An antibody Fv against the N-terminal domain of IGFBP-2

The target is the N-terminal domain of pig insulin-like growth factor-binding protein 2 (IGFBP-2): VLFRCPPCTPESLAACRPPPAAPPSAGAGPAGDSRAPCELVREPGCGCCSVCARLEGERCGVYTPRCAQGLRCYPHPGSELPLQALVLGEGTCEKR

The starting binder is an antibody Fv, with VH and VL each numbered sequentially: VH: EVQLVQSGAEVKKPGSSVKVSCKASGGGFLDHAISWVRQAPGQGLEWMGAILPEFEMSNYAQKFQGRVTITADESTSTAYMELSSLRSEDTAVYYCARVGFFELYLEYWGQGTLVTVSS VL: NFMLTQPHSVSESPGKTVTISCTRSSGSIGSGPVQWYQQRPGSAPTTVIYEDSNRPSGVPDRFSGSIDSSSNSASLTISGLKTEDEADYYCQSAERNNLIFVFGGGTKLTVL

The predicted pose of the binder on its target:
């Protein structure tokens, strides 16, 4: 667990892999094309690379990539410990 | 650079409420928790609660449950702490501090807000 | 939940070494990372140790942190004491799953 993130250097940025293409059925990419790259968000924690935002219906939590614009990560309905559920990645990206 | 700027000092009467603001700059407002910590004169640091702005979820220390409400406004990158039913024992400096989702420590601190509760 | 206990005060001469303890009342000290904050009068706290033993940029290497499982405690050690080290020191840990933070009661360090 990192408590103070080191700065992103040219070396760490150069090691980033290109993010995978968005699934063809999702219009989540900024260009609106079903094959466009996904909405990019910074990877969680101290990572320096960009990753795809989570799409509607996908799992999410405190330590996962952020939900795409217009969505928020909600714990499952009826969770007795909703904050713990989000910490464990047991949320779902849903429309706000 | 990350900076947390708090609202100014307040003088309050017992039984009233106070709402202290904490404006974050330097980006990343949704990426980190905001914690609230107070310090009565001559006393130690006392954690009050925190909010995860991305999730609009708060948790509070048991001592303050029912009297404290911590909120966040994404559009202004500002967190708020409201403490109700004020008593003279609530006279303290109130700090906000930023905590990352992966970090369990208070990385950046606001300058503090003195709240004085007197009759 | 748990408590963190620190000595109320410690004192030592310039150039010497001091150790401030932080004992956890229940559960393992190792179950959550321990931080140390320095607070000078009239100022907000600043971090001197995070995640048990790491120093933020700008903190002198004479500040060190450690964990002792057998005594269920953490320690802040300051070697080569300087008068500028005179301050209050707080340990802090957390419960990982519920966003609950716990501070020790604080230790006043006097450098004589």
């Amino acid at each position: 667990v990192l408590f103070r993130c080191p700065p992103c250097t040219p070396e760490s940025l150069a090691a980033c892999r290109p993010p995978p293409a968005a699934p063809p059925s999702a219009g989540a990419g900024p260009a609106g094309d079903s094959r466009a790259p996904c909405e990019l968000v910074r990877e969680p924690g101290c990572g320096c690379c960009s990753v795809c935002a989570r799409l509607e219906g996908e799992r999410c939590g405190v330590y996962t990539p952020r939900c795409a614009q217009g969505l928020r990560c909600y714990p499952h309905p009826g969770s007795e410990l909703p904050l713990q559920a989000l910490v464990l990645g047991e949320g779902t990206c849903e429309k706000r | 650079e990350v900076q947390l700027v708090q609202s100014g000092a307040e003088v309050k009467k017992p039984g009233s409420s106070v709402k202290v603001s904490c404006k974050a700059s330097g980006g990343g407002f949704l990426d980190h928790a905001i914690s609230w910590v107070r310090q009565a004169p001559g006393q130690g640091l006392e954690w009050m609660g925190a909010i995860l702005p991305e999730f609009e979820m708060s948790n509070y220390a048991q001592k303050f449950q029912g009297r404290v409400t911590i909120t966040a406004d994404e559009s202004t990158s500002t967190a708020y702490m409201e403490l109700s039913s004020l008593r003279s024992e609530d006279t303290a400096v109130y700090y906000c501090a930023r905590v990352g989702f992966f970090e369990l420590y208070l990385e950046y601190w606001g300058q503090g807000t003195l709240v004085t509760v007197s009759s | 939940n748990f408590m963190l206990t620190q000595p109320h005060s410690v004192s030592e001469s310039p150039g010497k070494t001091v150790t401030i303890s932080c004992t956890r009342s229940s559960g393992s000290i190792g179950s959550g990372p321990v931080q140390w904050y320095q607070q000078r009068p009239g100022s907000a706290p600043t971090t001197v140790i995070y995640e048990d033993s790491n120093r933020p940029s700008g903190v002198p290497d004479r500040f060190s942190g450690s964990i002792d499982s057998s005594s269920n405690s953490a320690s802040l050690t300051i070697s080569g004491l300087k008068t500028e080290d005179e301050a209050d020191y707080y340990c802090q840990s957390a419960e990982r799953n519920n966003l609950i933070f716990v501070f020790g009661g604080g230790t006043k360090l006097t450098v004589l």

All structures and effects on binding described here are predictions from a computer model, not laboratory measurements.

The first variant carries VH Leu104Ile, at a CDR-H3 position with no steady hold on the target. It scores level with the start, which remains the working design. The isoleucine reaches target Cys5 and Pro7, but the binder shifts and VH Glu54 loses its salt bridge to target Arg66, so gains and losses may cancel.

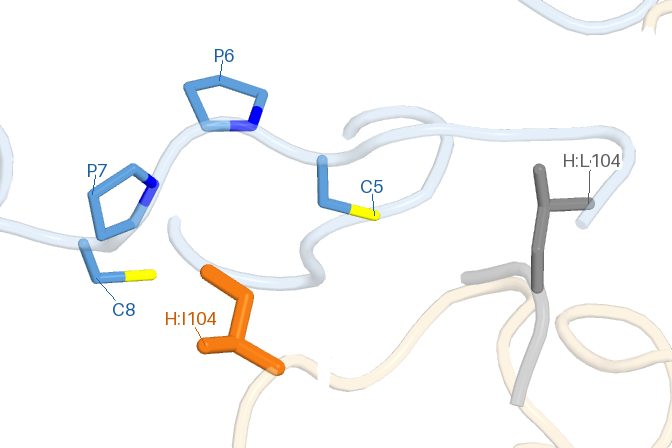
VH Leu104Ile near target Cys5 and Pro7, with the old side chain in gray, the new one in orange and target residues in blue. Here and below, any dashes link polar atoms that lie close in one sampled model; the text goes by what most predictions agree on, which may be fewer bonds.

VH Glu103Val replaces a neighboring glutamate that rests against target Phe3. The modelled interface is about as good as before, and the glutamate stays. Valine finds no lasting partner and the pose moves, which suggests that the original contact contributes little.

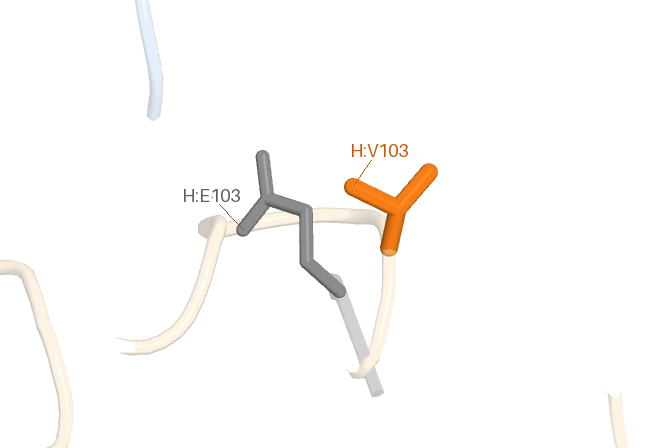
VH Glu103Val, with the old binder laid onto the new pose and no target residue close enough to draw.

VH Phe102Leu removes a ring that lies against target Pro44, Gly45 and Tyr63. The score hardly moves, and the edit is set aside. Leucine still touches Gly45 and Tyr63, while VH Phe101 takes over the contact with Pro44, perhaps compensating for the smaller side chain.

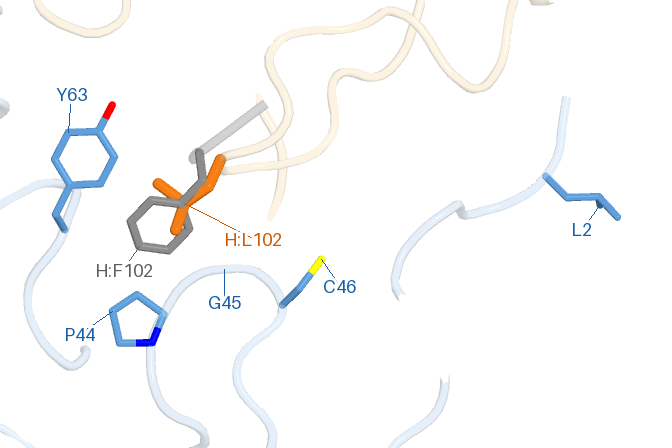
VH Phe102Leu beside target Pro44, Gly45 and Tyr63.

In CDR-H2, VH Glu54Trp replaces the glutamate that leans on target Arg66 and pairs with its charge. This variant scores below the working design and is dropped. No reliable pose emerges, so its contacts cannot be read; the bulky indole may sacrifice the salt bridge without fitting well enough to replace it.

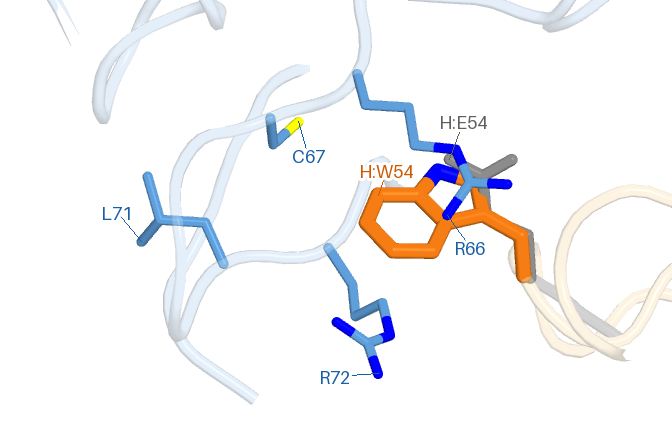
VH Glu54Trp with target Arg66, Cys67, Leu71 and Arg72.

VH Glu54Tyr exchanges the same glutamate, and its salt bridge to target Arg66, for a phenol. The modelled interface improves, and this variant becomes the working design. Tyrosine lies against target Arg66 and Arg72, hydrogen-bonds to the backbone of target Cys67 and makes a backbone hydrogen bond with Arg72. Nearby, VH Glu56 and VH Glu74 gain salt bridges to target Arg96 and Arg72, respectively. Aromatic rings pack well on arginine, but given the tryptophan result, tyrosine's narrower shape and its hydroxyl probably make the difference.

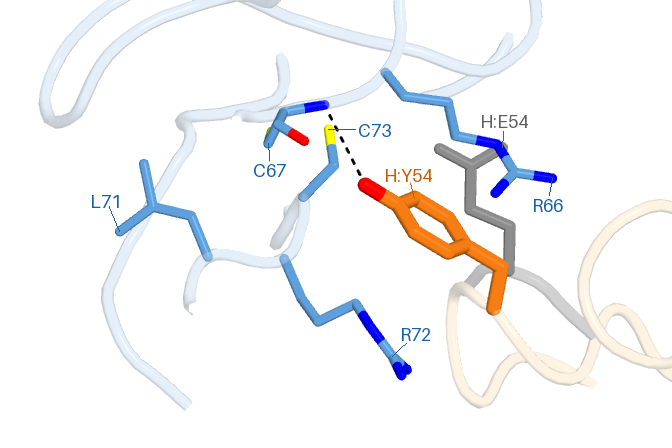
VH Glu54Tyr with target Arg66, Cys67 and Arg72.

VH Phe55Asn puts a small amide in place of a ring nestled among target Gly61, Val62, Cys73 and Leu86. The variant is far inferior by the score, and phenylalanine is retained. The binder can no longer be placed with confidence. A likely reason is that this largely nonpolar patch needs a hydrophobic cover that asparagine cannot supply.

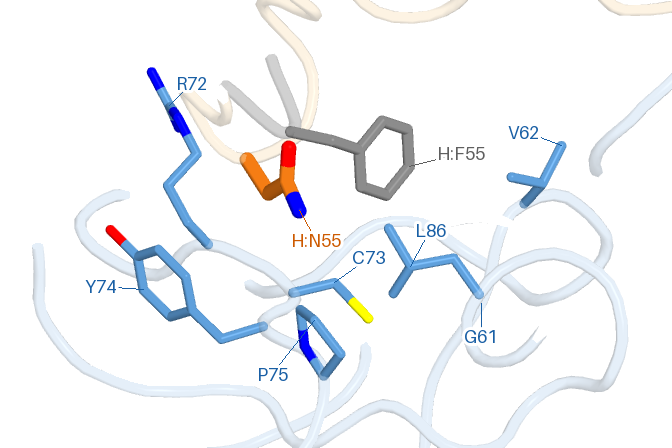
VH Phe55Asn among target Gly61, Val62, Cys73 and Leu86.

VH Phe102Asn makes the same substitution at the ring touching target Pro44, Gly45 and Tyr63. Here the score is essentially unchanged, and the working design stands. In a shifted pose, asparagine hydrogen-bonds to the backbone of target Gly45, Cys46 and Gly47. This loop seems able to accept either polar bonds or nonpolar packing.

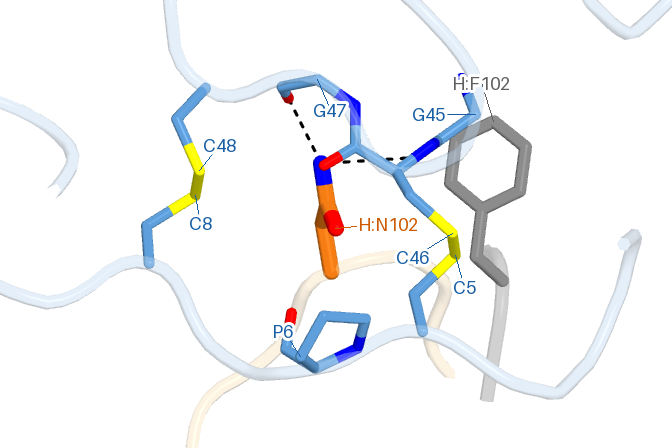
VH Phe102Asn near target Gly45, Cys46 and Gly47, with the old binder laid onto the new pose.

VL Asn54Asp adds a negative charge at a CDR-L2 position that has no regular target contact. The variant roughly ties with the working design and is not kept. Some contacts rearrange elsewhere, but aspartate is no more engaged than asparagine, which probably explains the tie.

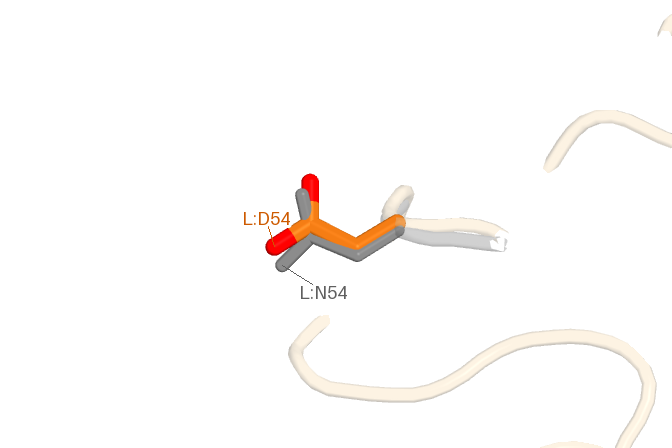
VL Asn54Asp, with the old binder laid onto the new pose and no target residue within drawing range.

In CDR-H1, VH Asp31Ala removes a carboxylate that forms a salt bridge with target Arg66. The modelled interface deteriorates sharply, so the aspartate stays. The prediction settles on no dependable pose. With tyrosine now at VH position 54, VH Asp31 is the only acid paired with Arg66, and that pairing may help fix the binder's orientation.

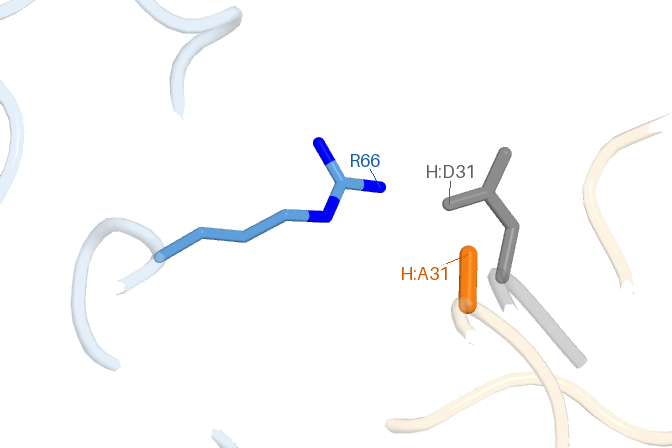
VH Asp31Ala opposite target Arg66.

VH Phe102Met offers target Pro44, Gly45 and Tyr63 a flexible thioether in place of the ring they touch. It scores on a par with the working design, which is left as it is. Methionine keeps the Gly45 and Tyr63 contacts, as leucine does, reinforcing the impression of a tolerant position.

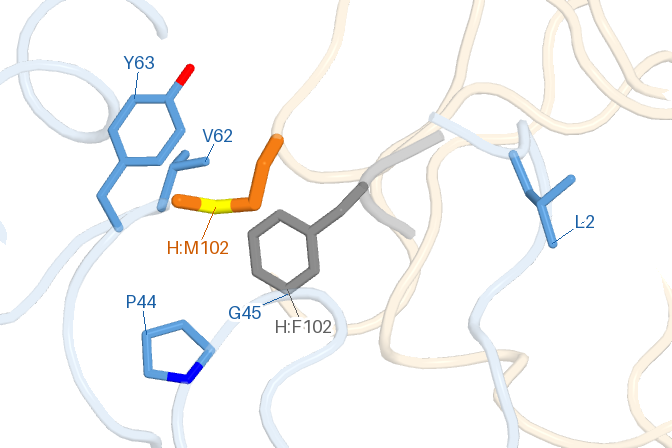
VH Phe102Met beside target Pro44, Gly45 and Tyr63.

VH Glu107Asp shortens by one methylene a CDR-H3 acid that makes no consistent target contact. The variant scores above the working design and takes its place. Aspartate sits against target Phe3 and forms a backbone hydrogen bond with target Arg4. VH Tyr105 and VL Tyr50 also gain hydrogen bonds to the Phe3 backbone, and VH Tyr108 meets Arg4. Since the charge is unchanged, the benefit plausibly comes from a closer fit to the target's N-terminal segment.

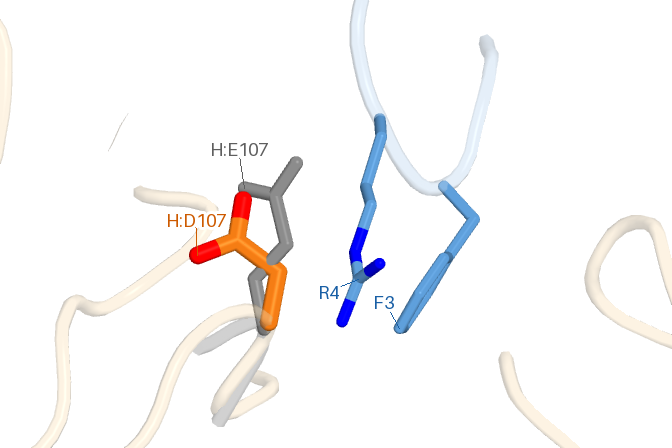
VH Glu107Asp near target Phe3 and Arg4, with the old binder laid onto the new pose.

VH Tyr105Leu replaces a tyrosine that touches target Phe3 and hydrogen-bonds to the backbone of target Leu2 and Phe3. By the score the variant is slightly superior, and the edit is carried forward. Leucine keeps the Phe3 packing without those bonds. The pose shifts, bringing VH Phe101 onto target Tyr63 and VL Leu99 onto target Val87, while VH Asp107 loses its bond to target Arg4. The small gain may reflect this resettling more than the leucine's own contact.

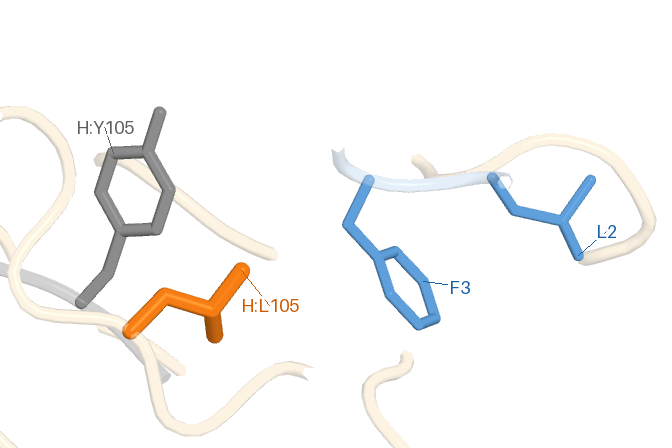
VH Tyr105Leu beside target Leu2 and Phe3.

VH Leu30Trp enlarges a CDR-H1 residue that only grazes target Arg66 and Arg72. The modelled interface deteriorates, and leucine remains. Tryptophan does settle against Arg72, but Arg66 loses both its salt bridge to VH Asp31 and its packing with VH Tyr54. The added bulk appears to disturb interactions worth more than the one it makes.

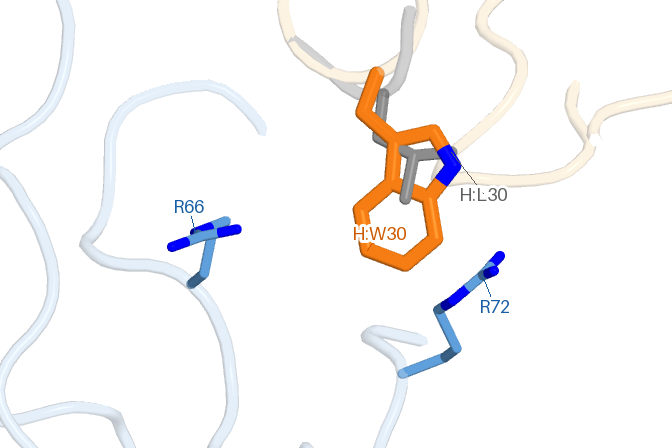
VH Leu30Trp with target Arg66 and Arg72.

VH Phe55Glu introduces a charge where the ring contacts target Gly61, Val62, Cys73 and Leu86. This variant scores far below the working design and is discarded. Of those four partners, glutamate keeps only Leu86, and the neighboring VH Met57 and VH Asn59 lose contacts with the target helix. Taken with the asparagine variant, this points to a need for nonpolar bulk here.

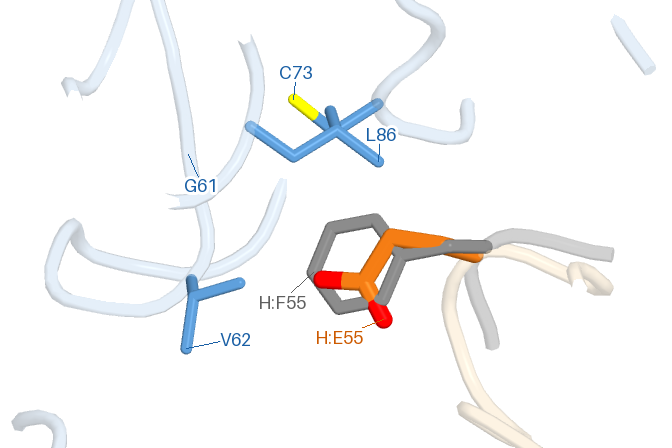
VH Phe55Glu among target Gly61, Val62, Cys73 and Leu86.

VH Phe101Val trims a residue that lies against target Val62 and Tyr63 and shares a backbone hydrogen bond with the latter. The modelled interface holds steady, and the edit is not adopted. Valine preserves all of these interactions, so the full ring seems unnecessary for them.

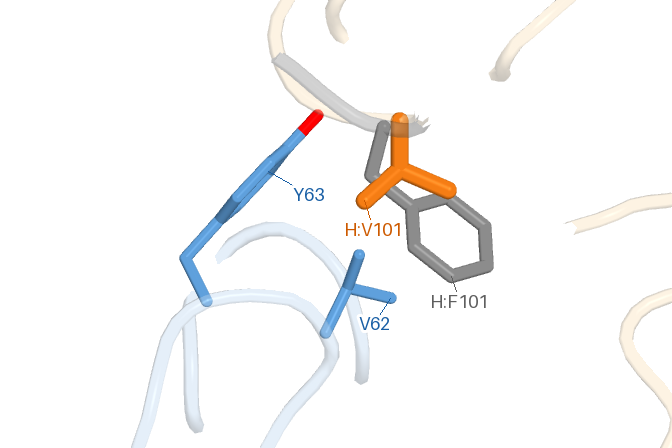
VH Phe101Val beside target Val62 and Tyr63.

VH Leu105Val shortens the leucine that rests on target Phe3. The two designs score about alike, and the working design keeps leucine. Valine touches target Arg4 instead, as does VL Thr47, apparently an even trade along the same segment.

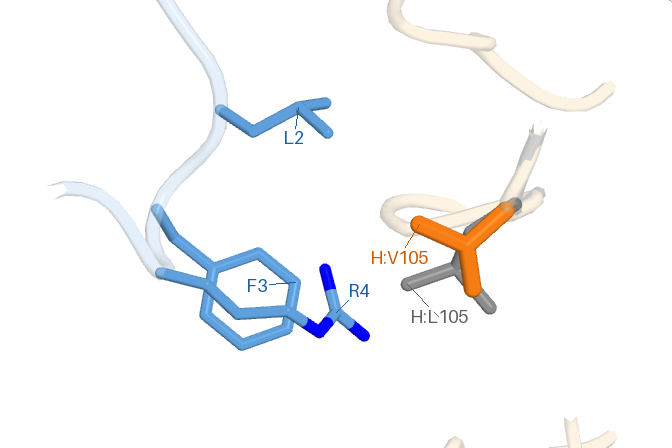
VH Leu105Val near target Leu2, Phe3 and Arg4.

VH Asp107Trp puts a large aromatic group in place of the short acid next to target Phe3. The result is inferior by the score, so aspartate is retained. Tryptophan still meets Phe3, but VL Pro56 no longer does, and the packing of VH Phe101 on target Tyr63 and of VL Leu99 on target Val87 is lost. With glutamate also scoring below aspartate, this position seems to suit a compact side chain.

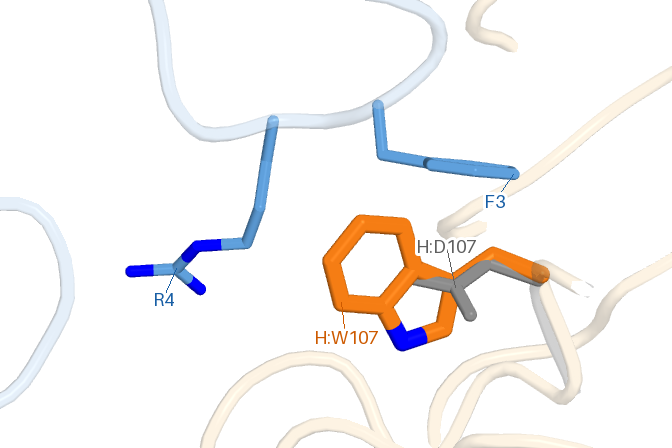
VH Asp107Trp beside target Phe3 and Arg4.

VH Asn59Tyr changes a CDR-H2 residue in contact with Leu83 on the target helix. The score stays much the same, and asparagine is kept. Tyrosine touches the same leucine, while VH Glu56 gains a salt bridge to target Arg72 and a hydrogen bond to target Tyr74. The contacts do not explain why these additions bring no advantage.

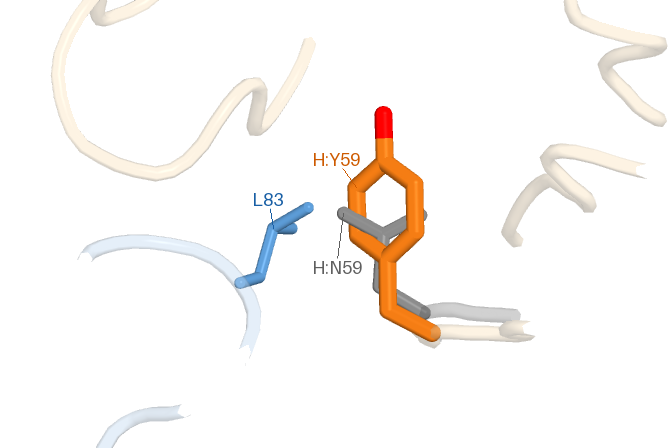
VH Asn59Tyr beside target Leu83.

The best design overall combines VH Glu54Tyr, VH Tyr105Leu and VH Glu107Asp. It scores far above the start and has a confidently predicted interface. Its sequence is: VH: EVQLVQSGAEVKKPGSSVKVSCKASGGGFLDHAISWVRQAPGQGLEWMGAILPYFEMSNYAQKFQGRVTITADESTSTAYMELSSLRSEDTAVYYCARVGFFELLLDYWGQGTLVTVSS VL: NFMLTQPHSVSESPGKTVTISCTRSSGSIGSGPVQWYQQRPGSAPTTVIYEDSNRPSGVPDRFSGSIDSSSNSASLTISGLKTEDEADYYCQSAERNNLIFVFGGGTKLTVL

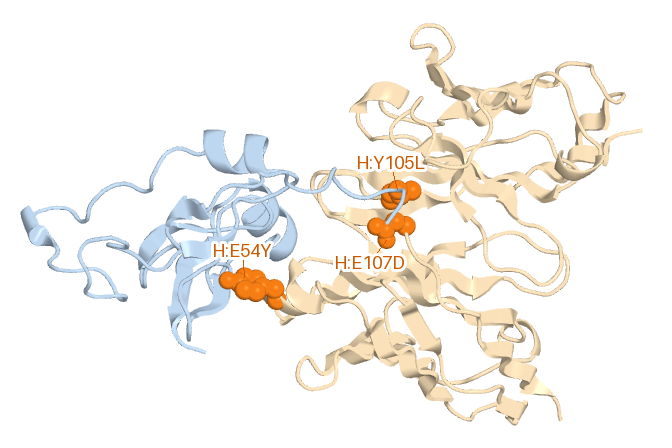
The whole final complex, with the target in pale blue, the binder in pale orange and the side chains that differ from the start as orange spheres.

Against this target, the predictions favor a binder anchored through CDR-H1 and CDR-H2. They call for a hydrophobic side chain such as phenylalanine at VH position 55, covering target Gly61, Val62, Cys73 and Leu86, and an acid at VH position 31 to pair with target Arg66. At VH position 54 they prefer tyrosine, which packs on target Arg66 and Arg72 while bonding to the backbone of target Cys67. Around this core, VH Glu56 and VH Glu74 meet target arginines, and VH Met57 and VL Leu99 cover the helix near target Leu83, although no variant tests these four residues.

Beside target Phe3, the predictions favor a short aspartate at VH position 107 and, slightly, a modest aliphatic residue over tyrosine at VH position 105. VH positions 59 and 101 through 104 tolerate the substitutions tried. For predicted binding, the changes to avoid are a polar or charged residue at VH position 55, loss of the acid at VH position 31, and tryptophan at VH positions 30, 54 or 107.